A phenylalanine on one of the target's strands, with small polar side chains nearby, was the most distinctive residue of this site. The target was a DUF2577 domain-containing protein from the Bacillus cereus group, and the binder an antibody Fv. Every structure here was computed, and every change in binding came from a model's assessment of the interface, not from measurement.

Target: MEQSIQVFLGVPKTSIQSVFTAQQQQRVILKQIIFRNSLEVEAKVTVSINTVDVMTVNVKGGSSEIKDTFIVLKPGDTLFLQQEKENAINVTIGGIGEKVLVNEPY

Starting Fv: VH: QVQLQQSGAELVKPGASVKLSCKASGYTFNDYQMYWVKQRPGQGLEWIGEIFIARDYTNFNEKFKSKATLTVDKSSSTAYMQLSSLTSEDSAVYYCTRMVEDNYWGQGTLVTVSA VL: DIQMTQSPASLSVSVGETVTITCRASENIGWSPAWYQQKQGKSPQLLVYAMDDLADGVPSRFSGSGSGTQYSLKINSLQSEDFGSYYCQHYNNNPNTFGGGTKLEIK

Predicted structure:
Amino acid sequence: MEQSIQVFLGVPKTSIQSVFTAQQQQRVILKQIIFRNSLEVEAKVTVSINTVDVMTVNVKGGSSEIKDTFIVLKPGDTLFLQQEKENAINVTIGGIGEKVLVNEPY
Amino acid sequence: QVQLQQSGAELVKPGASVKLSCKASGYTFNDYQMYWVKQRPGQGLEWIGEIFIARDYTNFNEKFKSKATLTVDKSSSTAYMQLSSLTSEDSAVYYCTRMVEDNYWGQGTLVTVSA
Amino acid sequence: DIQMTQSPASLSVSVGETVTITCRASENIGWSPAWYQQKQGKSPQLLVYAMDDLADGVPSRFSGSGSGTQYSLKINSLQSEDFGSYYCQHYNNNPNTFGGGTKLEIK
């Protein structure tokens, strides 16, 4: 059984920030990440899972970027965000949660 | 076998600080978050915060953000919690726990704040 | 913060009886509820995780159930070793919160 999840909605910090941890016995799939740059200059956001940088998105001034994804978070996996410039980019991350059943590996 | 071995009971005066330890064994210390939980008599359980050990990154319950400091020594697989500016409200049993994937708890450390 | 309202606060029951403890969450917590048992002077021990999955070594007389905002722990044919305190927990967001506890006493 699936449920829609708002994984994150906000403005990432310029220091690395934990924004979501997948719960025990739940698989979370990130489906879409939207980046909107409210400054007139280019800025970037880095997306990391645990210790691994998985995506860096450069967003032109006044523009938006939309990334469709299929990124799987297993229980305990933690999503981190960090942006380059203070108060530049707003981020929203949507996904789905699935209960992990005993007979359904990874 | 997984064990979380906590330091012994503390009797401390108001205004002082105390540093509690939690030594992990039986698993790869850096692979899992460590959580800290407070239990006062009659008050139930309160989550204090967590440390994502691989990054030395901490998250706190806002109530405890100015009270507690979480650190680790990776070479000894030991997590620490320092409690500052102690008051009688800080008298409690404090647990370290690993809740990710499997659930393990330390035996608890009693902190008593007395004038 | 999500509030967990646990009831009853205490029960006095006899060995062999069936007991149900409930938790109500202030919002939908999906499959995140867990249940813990704590005996006097001991650390909490996980009984049920992900709403209805039994932790290893937990007897089958324990069961969890629920959906949305209402969750239950049931103990069938209560044994003498089952007396103690019980707590529900969610870990759906920060902070994780626990219910207020249920003290289960021998009658």
């Amino acid at each position: 059984m699936e449920q829609s999840i708002q994984v994150f909605l906000g403005v990432p910090k310029t220091s690395i920030q934990s924004v979501f941890t997948a719960q025990q016995q739940q698989r979370v799939i990130l489906k879409q990440i939207i980046f909107r740059n409210s400054l007139e200059v280019e800025a970037k956001v880095t997306v990391s899972i645990n210790t691994v940088d998985v995506m860096t998105v450069n967003v032109k001034g006044g523009s938006s970027e939309i990334k469709d994804t299929f990124i799987v978070l297993k229980p305990g996996d933690t999503l981190f965000l960090q942006q380059e410039k203070e108060n530049a980019i707003n981020v929203t991350i949507g996904g789905i949660g699935e209960k992990v059943l005993v007979n359904e590996p990874y | 076998q997984v064990q979380l071995q906590q330091s012994g009971a503390e009797l401390v005066k108001p205004g002082a600080s105390v540093k509690l330890s939690c030594k992990a064994s039986g698993y790869t210390f850096n692979d899992y978050q460590m959580y800290w939980v407070k239990q006062r008599p009659g008050q139930g359980l309160e989550w204090i915060g967590e440390i994502f050990i691989a990054r030395d990154y901490t998250n706190f319950n806002e109530k405890f953000k100015s009270k507690a400091t979480l650190t680790v020594d990776k070479s000894s697989s030991t997590a620490y919690m320092q409690l500052s500016s102690l008051t009688s409200e800080d008298s409690a049993v404090y647990y370290c726990t690993r809740m990710v994937e499997d659930n393990y708890w330390g035996q608890g450390t009693l902190v008593t704040v007395s004038a | 913060d999500i509030q967990m309202t646990q009831s009853p606060a205490s029960l006095s029951v006899s060995v062999g009886e069936t007991v149900t403890i409930t938790c109500r969450a202030s919002e939908n917590i999906g499959w995140s509820p867990a249940w813990y048992q704590q005996k006097q002077g001991k650390s909490p021990q996980l009984l049920v995780y992900a709403m209805d999955d039994l932790a290893d070594g937990v007897p089958s007389r324990f069961s969890g159930s629920g959906s949305g905002t209402q969750y239950s722990l049931k103990i069938n044919s209560l044994q003498s070793e089952d007396f103690g305190s019980y707590y529900c927990q969610h870990y759906n967001n920060n902070p994780n919160t626990f219910g207020g506890g249920t003290k289960l006493e021998i009658k």

H: and L: mark the heavy and light chains, numbered sequentially; unprefixed residues belong to the target. That phenylalanine, F80, faced H:F52, H:R55 and H:Y57 of CDR-H2. CDR-H3 and CDR-L3 met the Q23–Q25 loop, and CDR-L2 reached K99. A script chose the edits, applying each set to the best design so far, the incumbent.

Step 1 was H:R55H + H:N103D. H:R55 had hydrogen-bonded to the N50 backbone and lain against T51 and F80, while H:N103 in CDR-H3 had no stable contact. The variant was predicted to bind far worse, and could not be placed reliably. Histidine may have lacked arginine's reach.

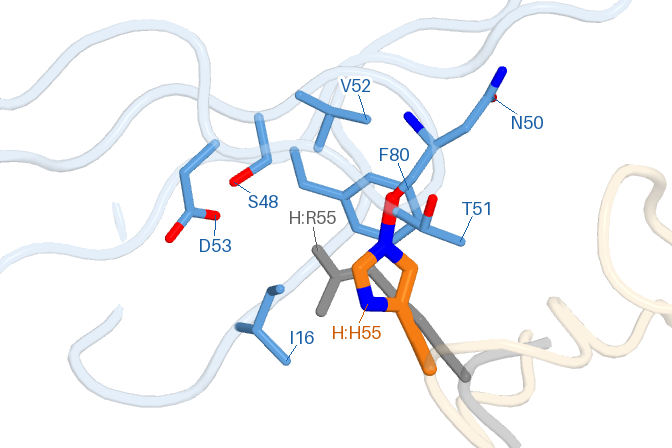
H:R55H near N50, T51 and F80, with the old side chain gray, the new one orange and target residues blue. In every panel, a dashed line is a polar contact in that particular model; some don't hold up in repeat predictions, and the text doesn't count them.

Step 2 paired the same edit differently, as H:R55H + H:M99R; H:M99 in CDR-H3 had only brushed Q24. This variant was expected to bind far less tightly than the incumbent. Again no dependable pose emerged, casting suspicion on the shared edit without isolating it.

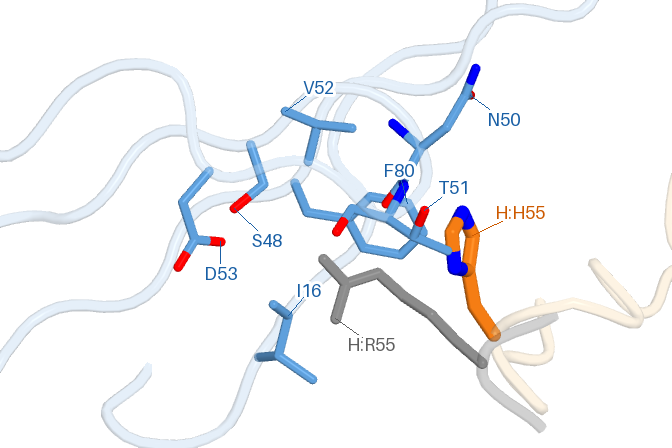
H:R55H near N50, T51 and F80, with the variant laid onto the earlier design's pose.

Step 3 was H:D56S + H:V100G + L:W31F + L:P95R. H:V100 had rested on G76, and L:W31 in CDR-L1 on M1, Q3, E98 and K99; the other two had no lasting contact. The modelled result was improved binding, and this became the incumbent. H:G100 skimmed Q24, P75 and G76, L:F31 met Q3 and G97, and H:S56 and L:R95 remained unengaged. L:Y91 gained contact with F20 and T21, including a hydrogen bond to the T21 backbone. Smaller side chains may have let the Fv settle closer, though no single edit could be credited.

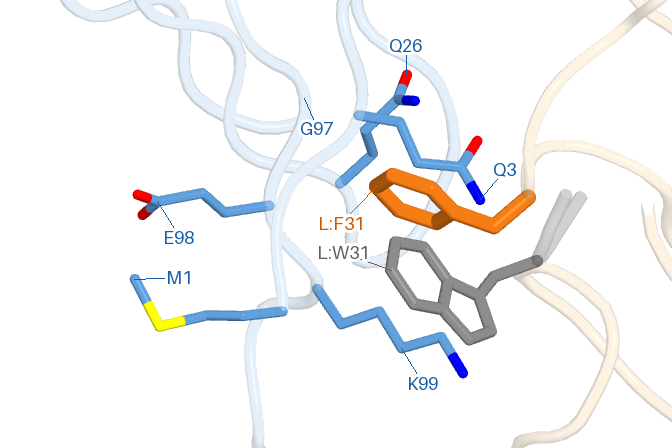
L:W31F among M1, Q3, G97, E98 and K99.

Step 4 was H:R55F + L:Y49Q. The arginine by now also touched I16, and the framework residue L:Y49 lay against Q25. Predicted affinity fell sharply, with no trustworthy pose. Phenylalanine offered a nonpolar surface but could not donate arginine's hydrogen bond to N50, which may have mattered.

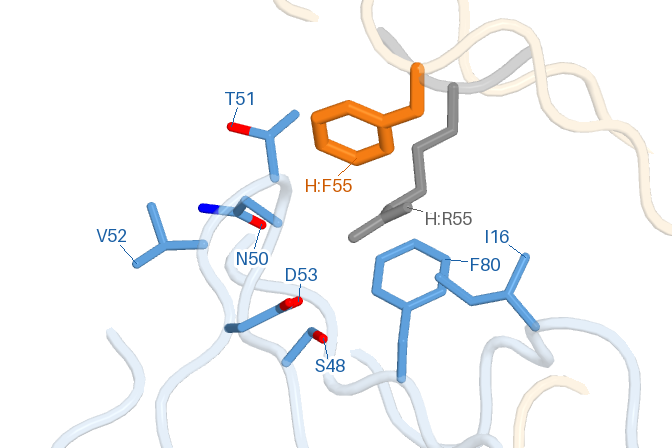
H:R55F near I16, N50, T51 and F80.

Step 5, H:R55S + L:D53E, changed that arginine along with a CDR-L2 aspartate that touched K99. The model returned a much looser binder, again without a settled position. Every H:R55 replacement had a companion edit, but the pattern suggested a need for both its long aliphatic stem and its hydrogen-bonding tip.

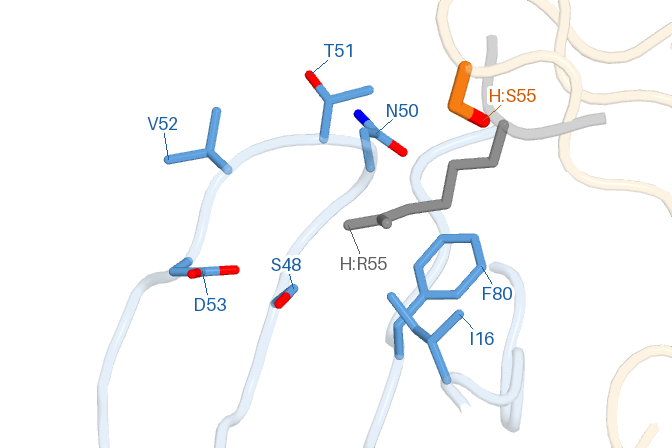
H:R55S near I16, N50, T51 and F80.

Step 6 was H:D102Y + L:S32D. H:D102 in CDR-H3 had grazed Q25, and L:S32 in CDR-L1 had no regular partner. The variant was predicted to bind better and took over as incumbent. H:Y102 lay against V102 and E104, while L:D32 lightly touched Q3. H:E101 formed a backbone-to-backbone hydrogen bond with Q25, the H:N103 backbone bonded to Q24, and L:L46 met Q24, although H:Q33 lost its bond to G76. The gain plausibly came from a firmer hold on the glutamine loop and an aromatic ring replacing an acid near E104.

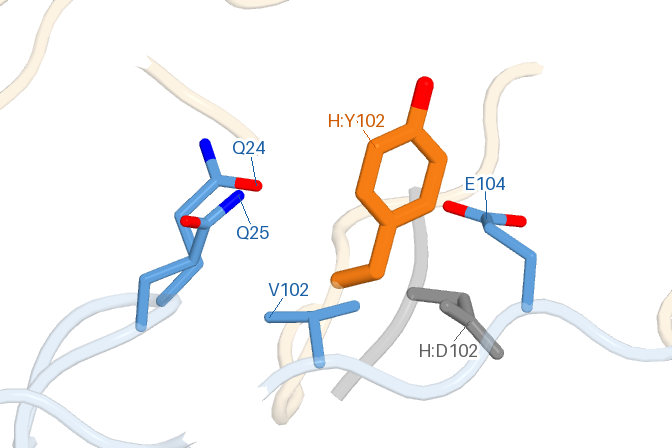
H:D102Y near Q24, Q25, V102 and E104.

Step 7 was H:F52V + L:N94L. H:F52 had covered N50, T78 and F80; L:N94 in CDR-L3 had touched V19 and hydrogen-bonded to both the side chain and backbone of S18. This pair was expected to bind far less tightly. Valine kept T78 and F80 but missed N50, and leucine, having no polar group, kept only V19. The bonds from H:E101 to Q25 and H:N103 to Q24 also vanished. A new salt bridge from L:D52 to K99 apparently could not compensate.

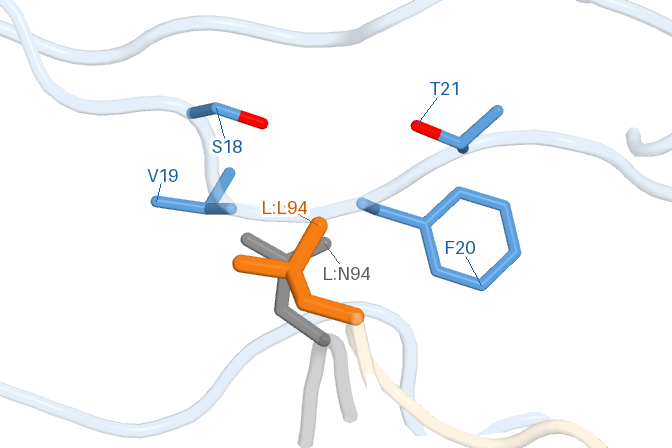
L:N94L beside S18, V19, F20 and T21.

Step 8 changed the same two residues, those facing F80 and S18, with H:F52Y + L:N94R. The computed result was a large loss of binding. Tyrosine preserved the ring's contacts and added a hydrogen bond to N50. Arginine touched S18 and V19 without hydrogen bonding, and the H:E101 bond to Q25 went again. Losing asparagine's fit to S18 seemed the likelier cause, though the tyrosine was not cleared.

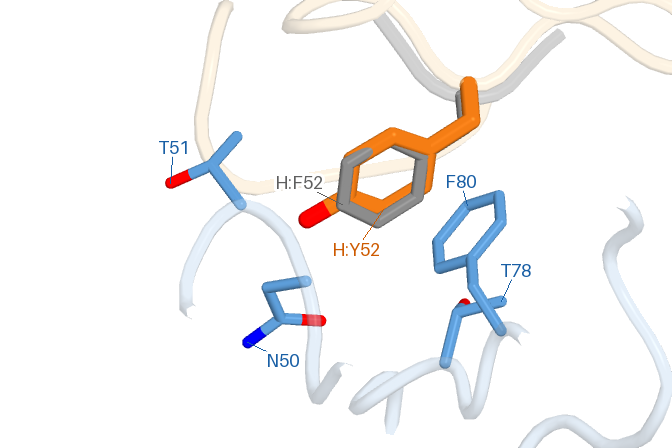
H:F52Y beside N50, T51, T78 and F80.

Step 9 was H:Q33L + L:Y49S. H:Q33 in CDR-H1 had hydrogen-bonded to T21 and T78, and L:Y49 had spanned Q25 and K99. Predicted affinity was reduced. Leucine merely touched T21, and serine reached only Q25. H:R55 gained a bond to S48 and a salt bridge with D53, but the bonds from H:Y57 to S18, H:E101 to Q25 and L:Y36 to Q24 were lost. The threonine hydroxyls probably wanted a polar partner.

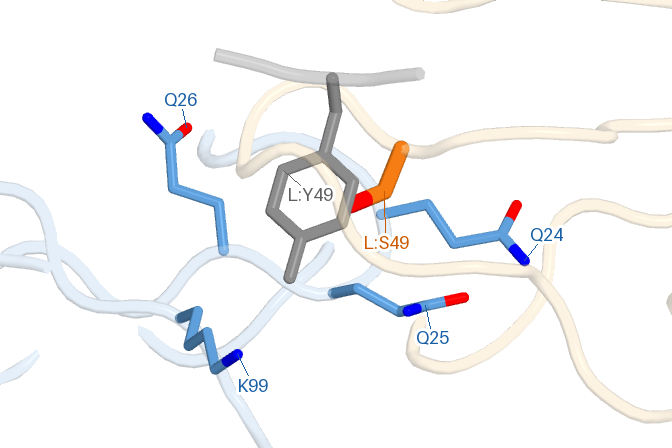
L:Y49S near Q24, Q25, Q26 and K99.

Step 10 was L:D52W + L:N94V. L:D52 in CDR-L2 had only glanced off M1, while L:N94 held S18 and V19. The model gave a looser binder than the incumbent. Tryptophan sat against M1, but valine hardly reached S18, and L:Y91 lost F20 and its bond to T21. Like leucine and arginine, valine did not reproduce the S18 hydrogen bonds, pointing again to the short amide.

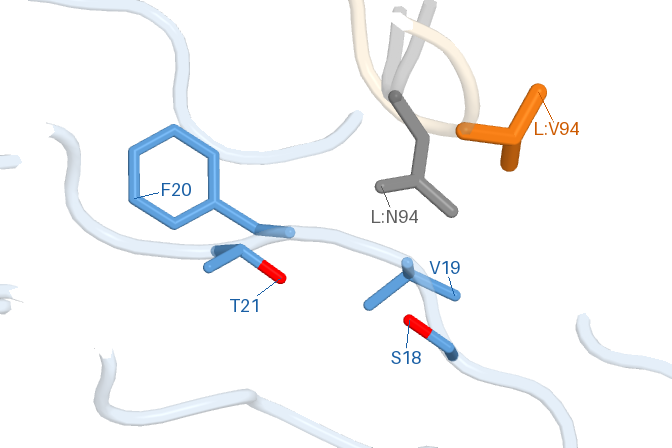
L:N94V beside S18, V19, F20 and T21.

Step 11 was H:F52I + H:G100F, replacing the ring over N50, T78 and F80 and the glycine that skimmed Q24, P75 and G76. Binding was predicted to be far worse. Isoleucine missed N50, as valine had. H:F100 pressed against T21, Q23, Q24 and G76, and the pose shifted, losing the bonds from H:Q33 to T21, H:E101 to Q25 and H:N103 to Q24. The new ring may have wedged the surfaces apart.

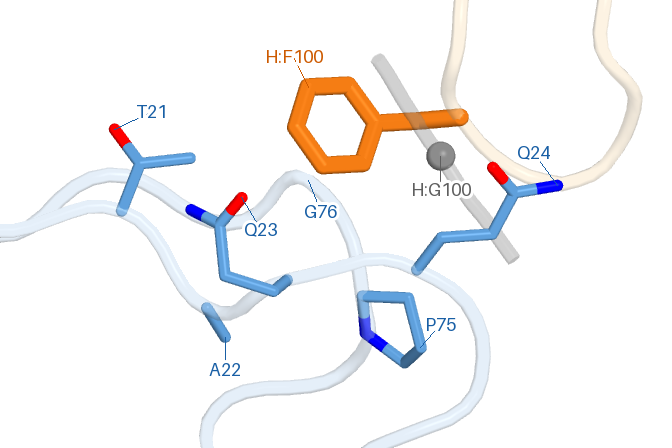
H:G100F among T21, Q23, Q24, P75 and G76.

Step 12 was H:E101Y + H:Y102N. H:E101 had supplied the backbone bond to Q25, and H:Y102 had lain on V102 and E104. The variant was expected to bind less tightly. H:Y101 kept a backbone bond to Q25 and spread over K74, P75 and the target's N103–P105, while H:R98 gained a salt bridge with E104. H:N102 made only faint contacts. Losing that ring may have cost more than these gains returned, but the contacts did not settle it.

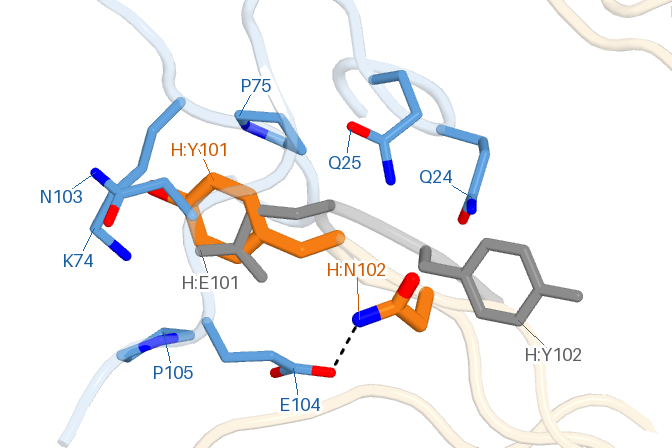
H:E101Y + H:Y102N near Q25, K74, P75, E104 and P105.

Step 13 was L:F31P + L:Y49I. L:F31 by then rested on I5, and L:Y49 on Q25 and K99. The modelled result was improved binding, making this the incumbent. Proline touched both I5 and F20, and isoleucine kept both of tyrosine's partners. L:D32 closed on Q3, and the L:L54 backbone bonded to K99. Compact nonpolar residues seemed to fit these spots, and proline may also have stiffened CDR-L1.

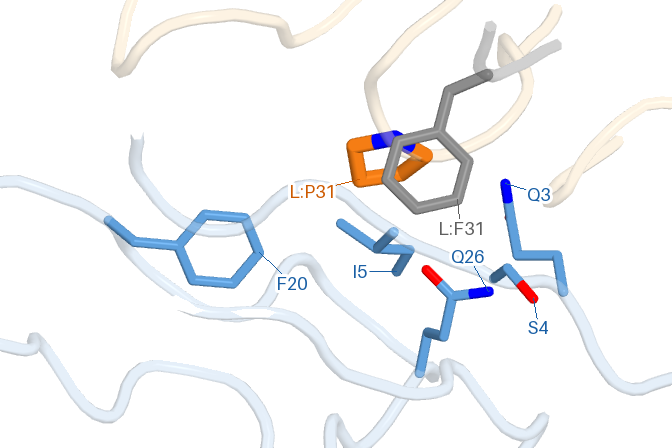
L:F31P near Q3, I5 and F20.

Step 14 was H:A54Y + L:I29F + L:I49M + L:Y91L. H:A54 had brushed T51, L:I29 had touched Q6, and L:I49 had bridged Q25 and K99. L:Y91 had covered F20, T21 and Q23 and bonded to the T21 backbone. Predicted affinity dropped steeply. H:Y54 bonded to N50 and met T51 and F80, but H:F52 lost N50. L:F29 kept Q6, L:M49 only Q25, and L:L91 only Q23. Giving up the tyrosine's broad footprint was a plausible cause among several.

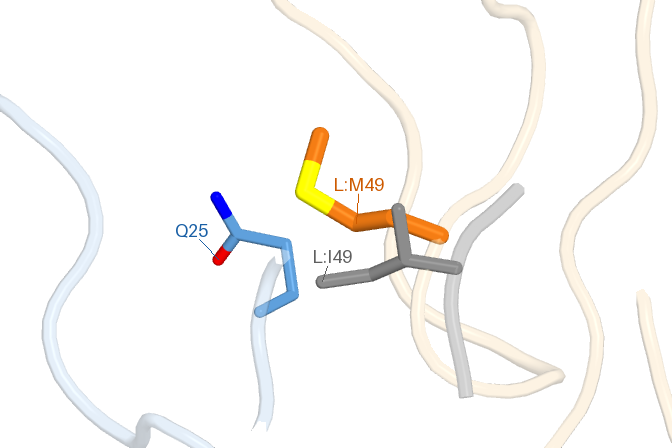
L:I49M beside Q25, with the old binder laid onto the new pose.

Step 15 was H:G100W + L:A50W. The glycine had lightly touched Q24, P75 and G76, and L:A50 in CDR-L2 had skirted Q3 and Q26. The model produced a far looser binder. H:W100 met T21, Q23, Q24 and G76, and L:W50 met Q26, E98 and K99. As with H:F100, the bonds from H:Q33 to T21 and H:E101 to Q25 disappeared, suggesting that bulk here displaced more useful contacts.

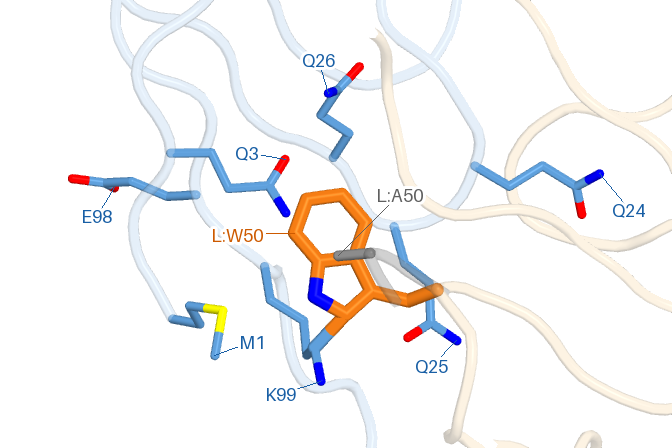
L:A50W near Q3, Q26, E98 and K99.

The step 13 design was the overall best, with a confidently modelled interface and far better predicted binding than the start. It carried H:D56S + H:V100G + H:D102Y + L:W31P + L:S32D + L:Y49I + L:P95R.

Final Fv: VH: QVQLQQSGAELVKPGASVKLSCKASGYTFNDYQMYWVKQRPGQGLEWIGEIFIARSYTNFNEKFKSKATLTVDKSSSTAYMQLSSLTSEDSAVYYCTRMGEYNYWGQGTLVTVSA VL: DIQMTQSPASLSVSVGETVTITCRASENIGPDPAWYQQKQGKSPQLLVIAMDDLADGVPSRFSGSGSGTQYSLKINSLQSEDFGSYYCQHYNNNRNTFGGGTKLEIK

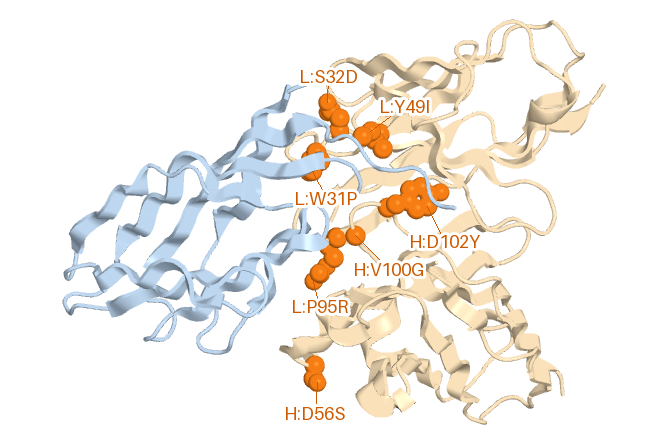
The final complex, with the target pale blue, the binder pale orange and side chains that differ from the start as orange spheres.

Bearing in mind that edits always came in groups, the predictions favored H:F52 and H:R55 around N50 and F80, with H:Y57 alongside. They favored amides at H:Q33, for T21 and T78, and at L:N94, for S18, plus tyrosine at L:Y91 over F20–Q23. CDR-H3 did best with glycine at H:100, an aromatic at H:102 (finally against P105) and its backbone bonded to Q24 and Q25. Compact nonpolar residues suited L:31, against I5 and F20, and L:49, across Q25 and K99. They disfavored replacing H:R55, putting large rings at H:100, and trading hydrogen bonds along S18–Q25 for extra bulk or peripheral salt bridges.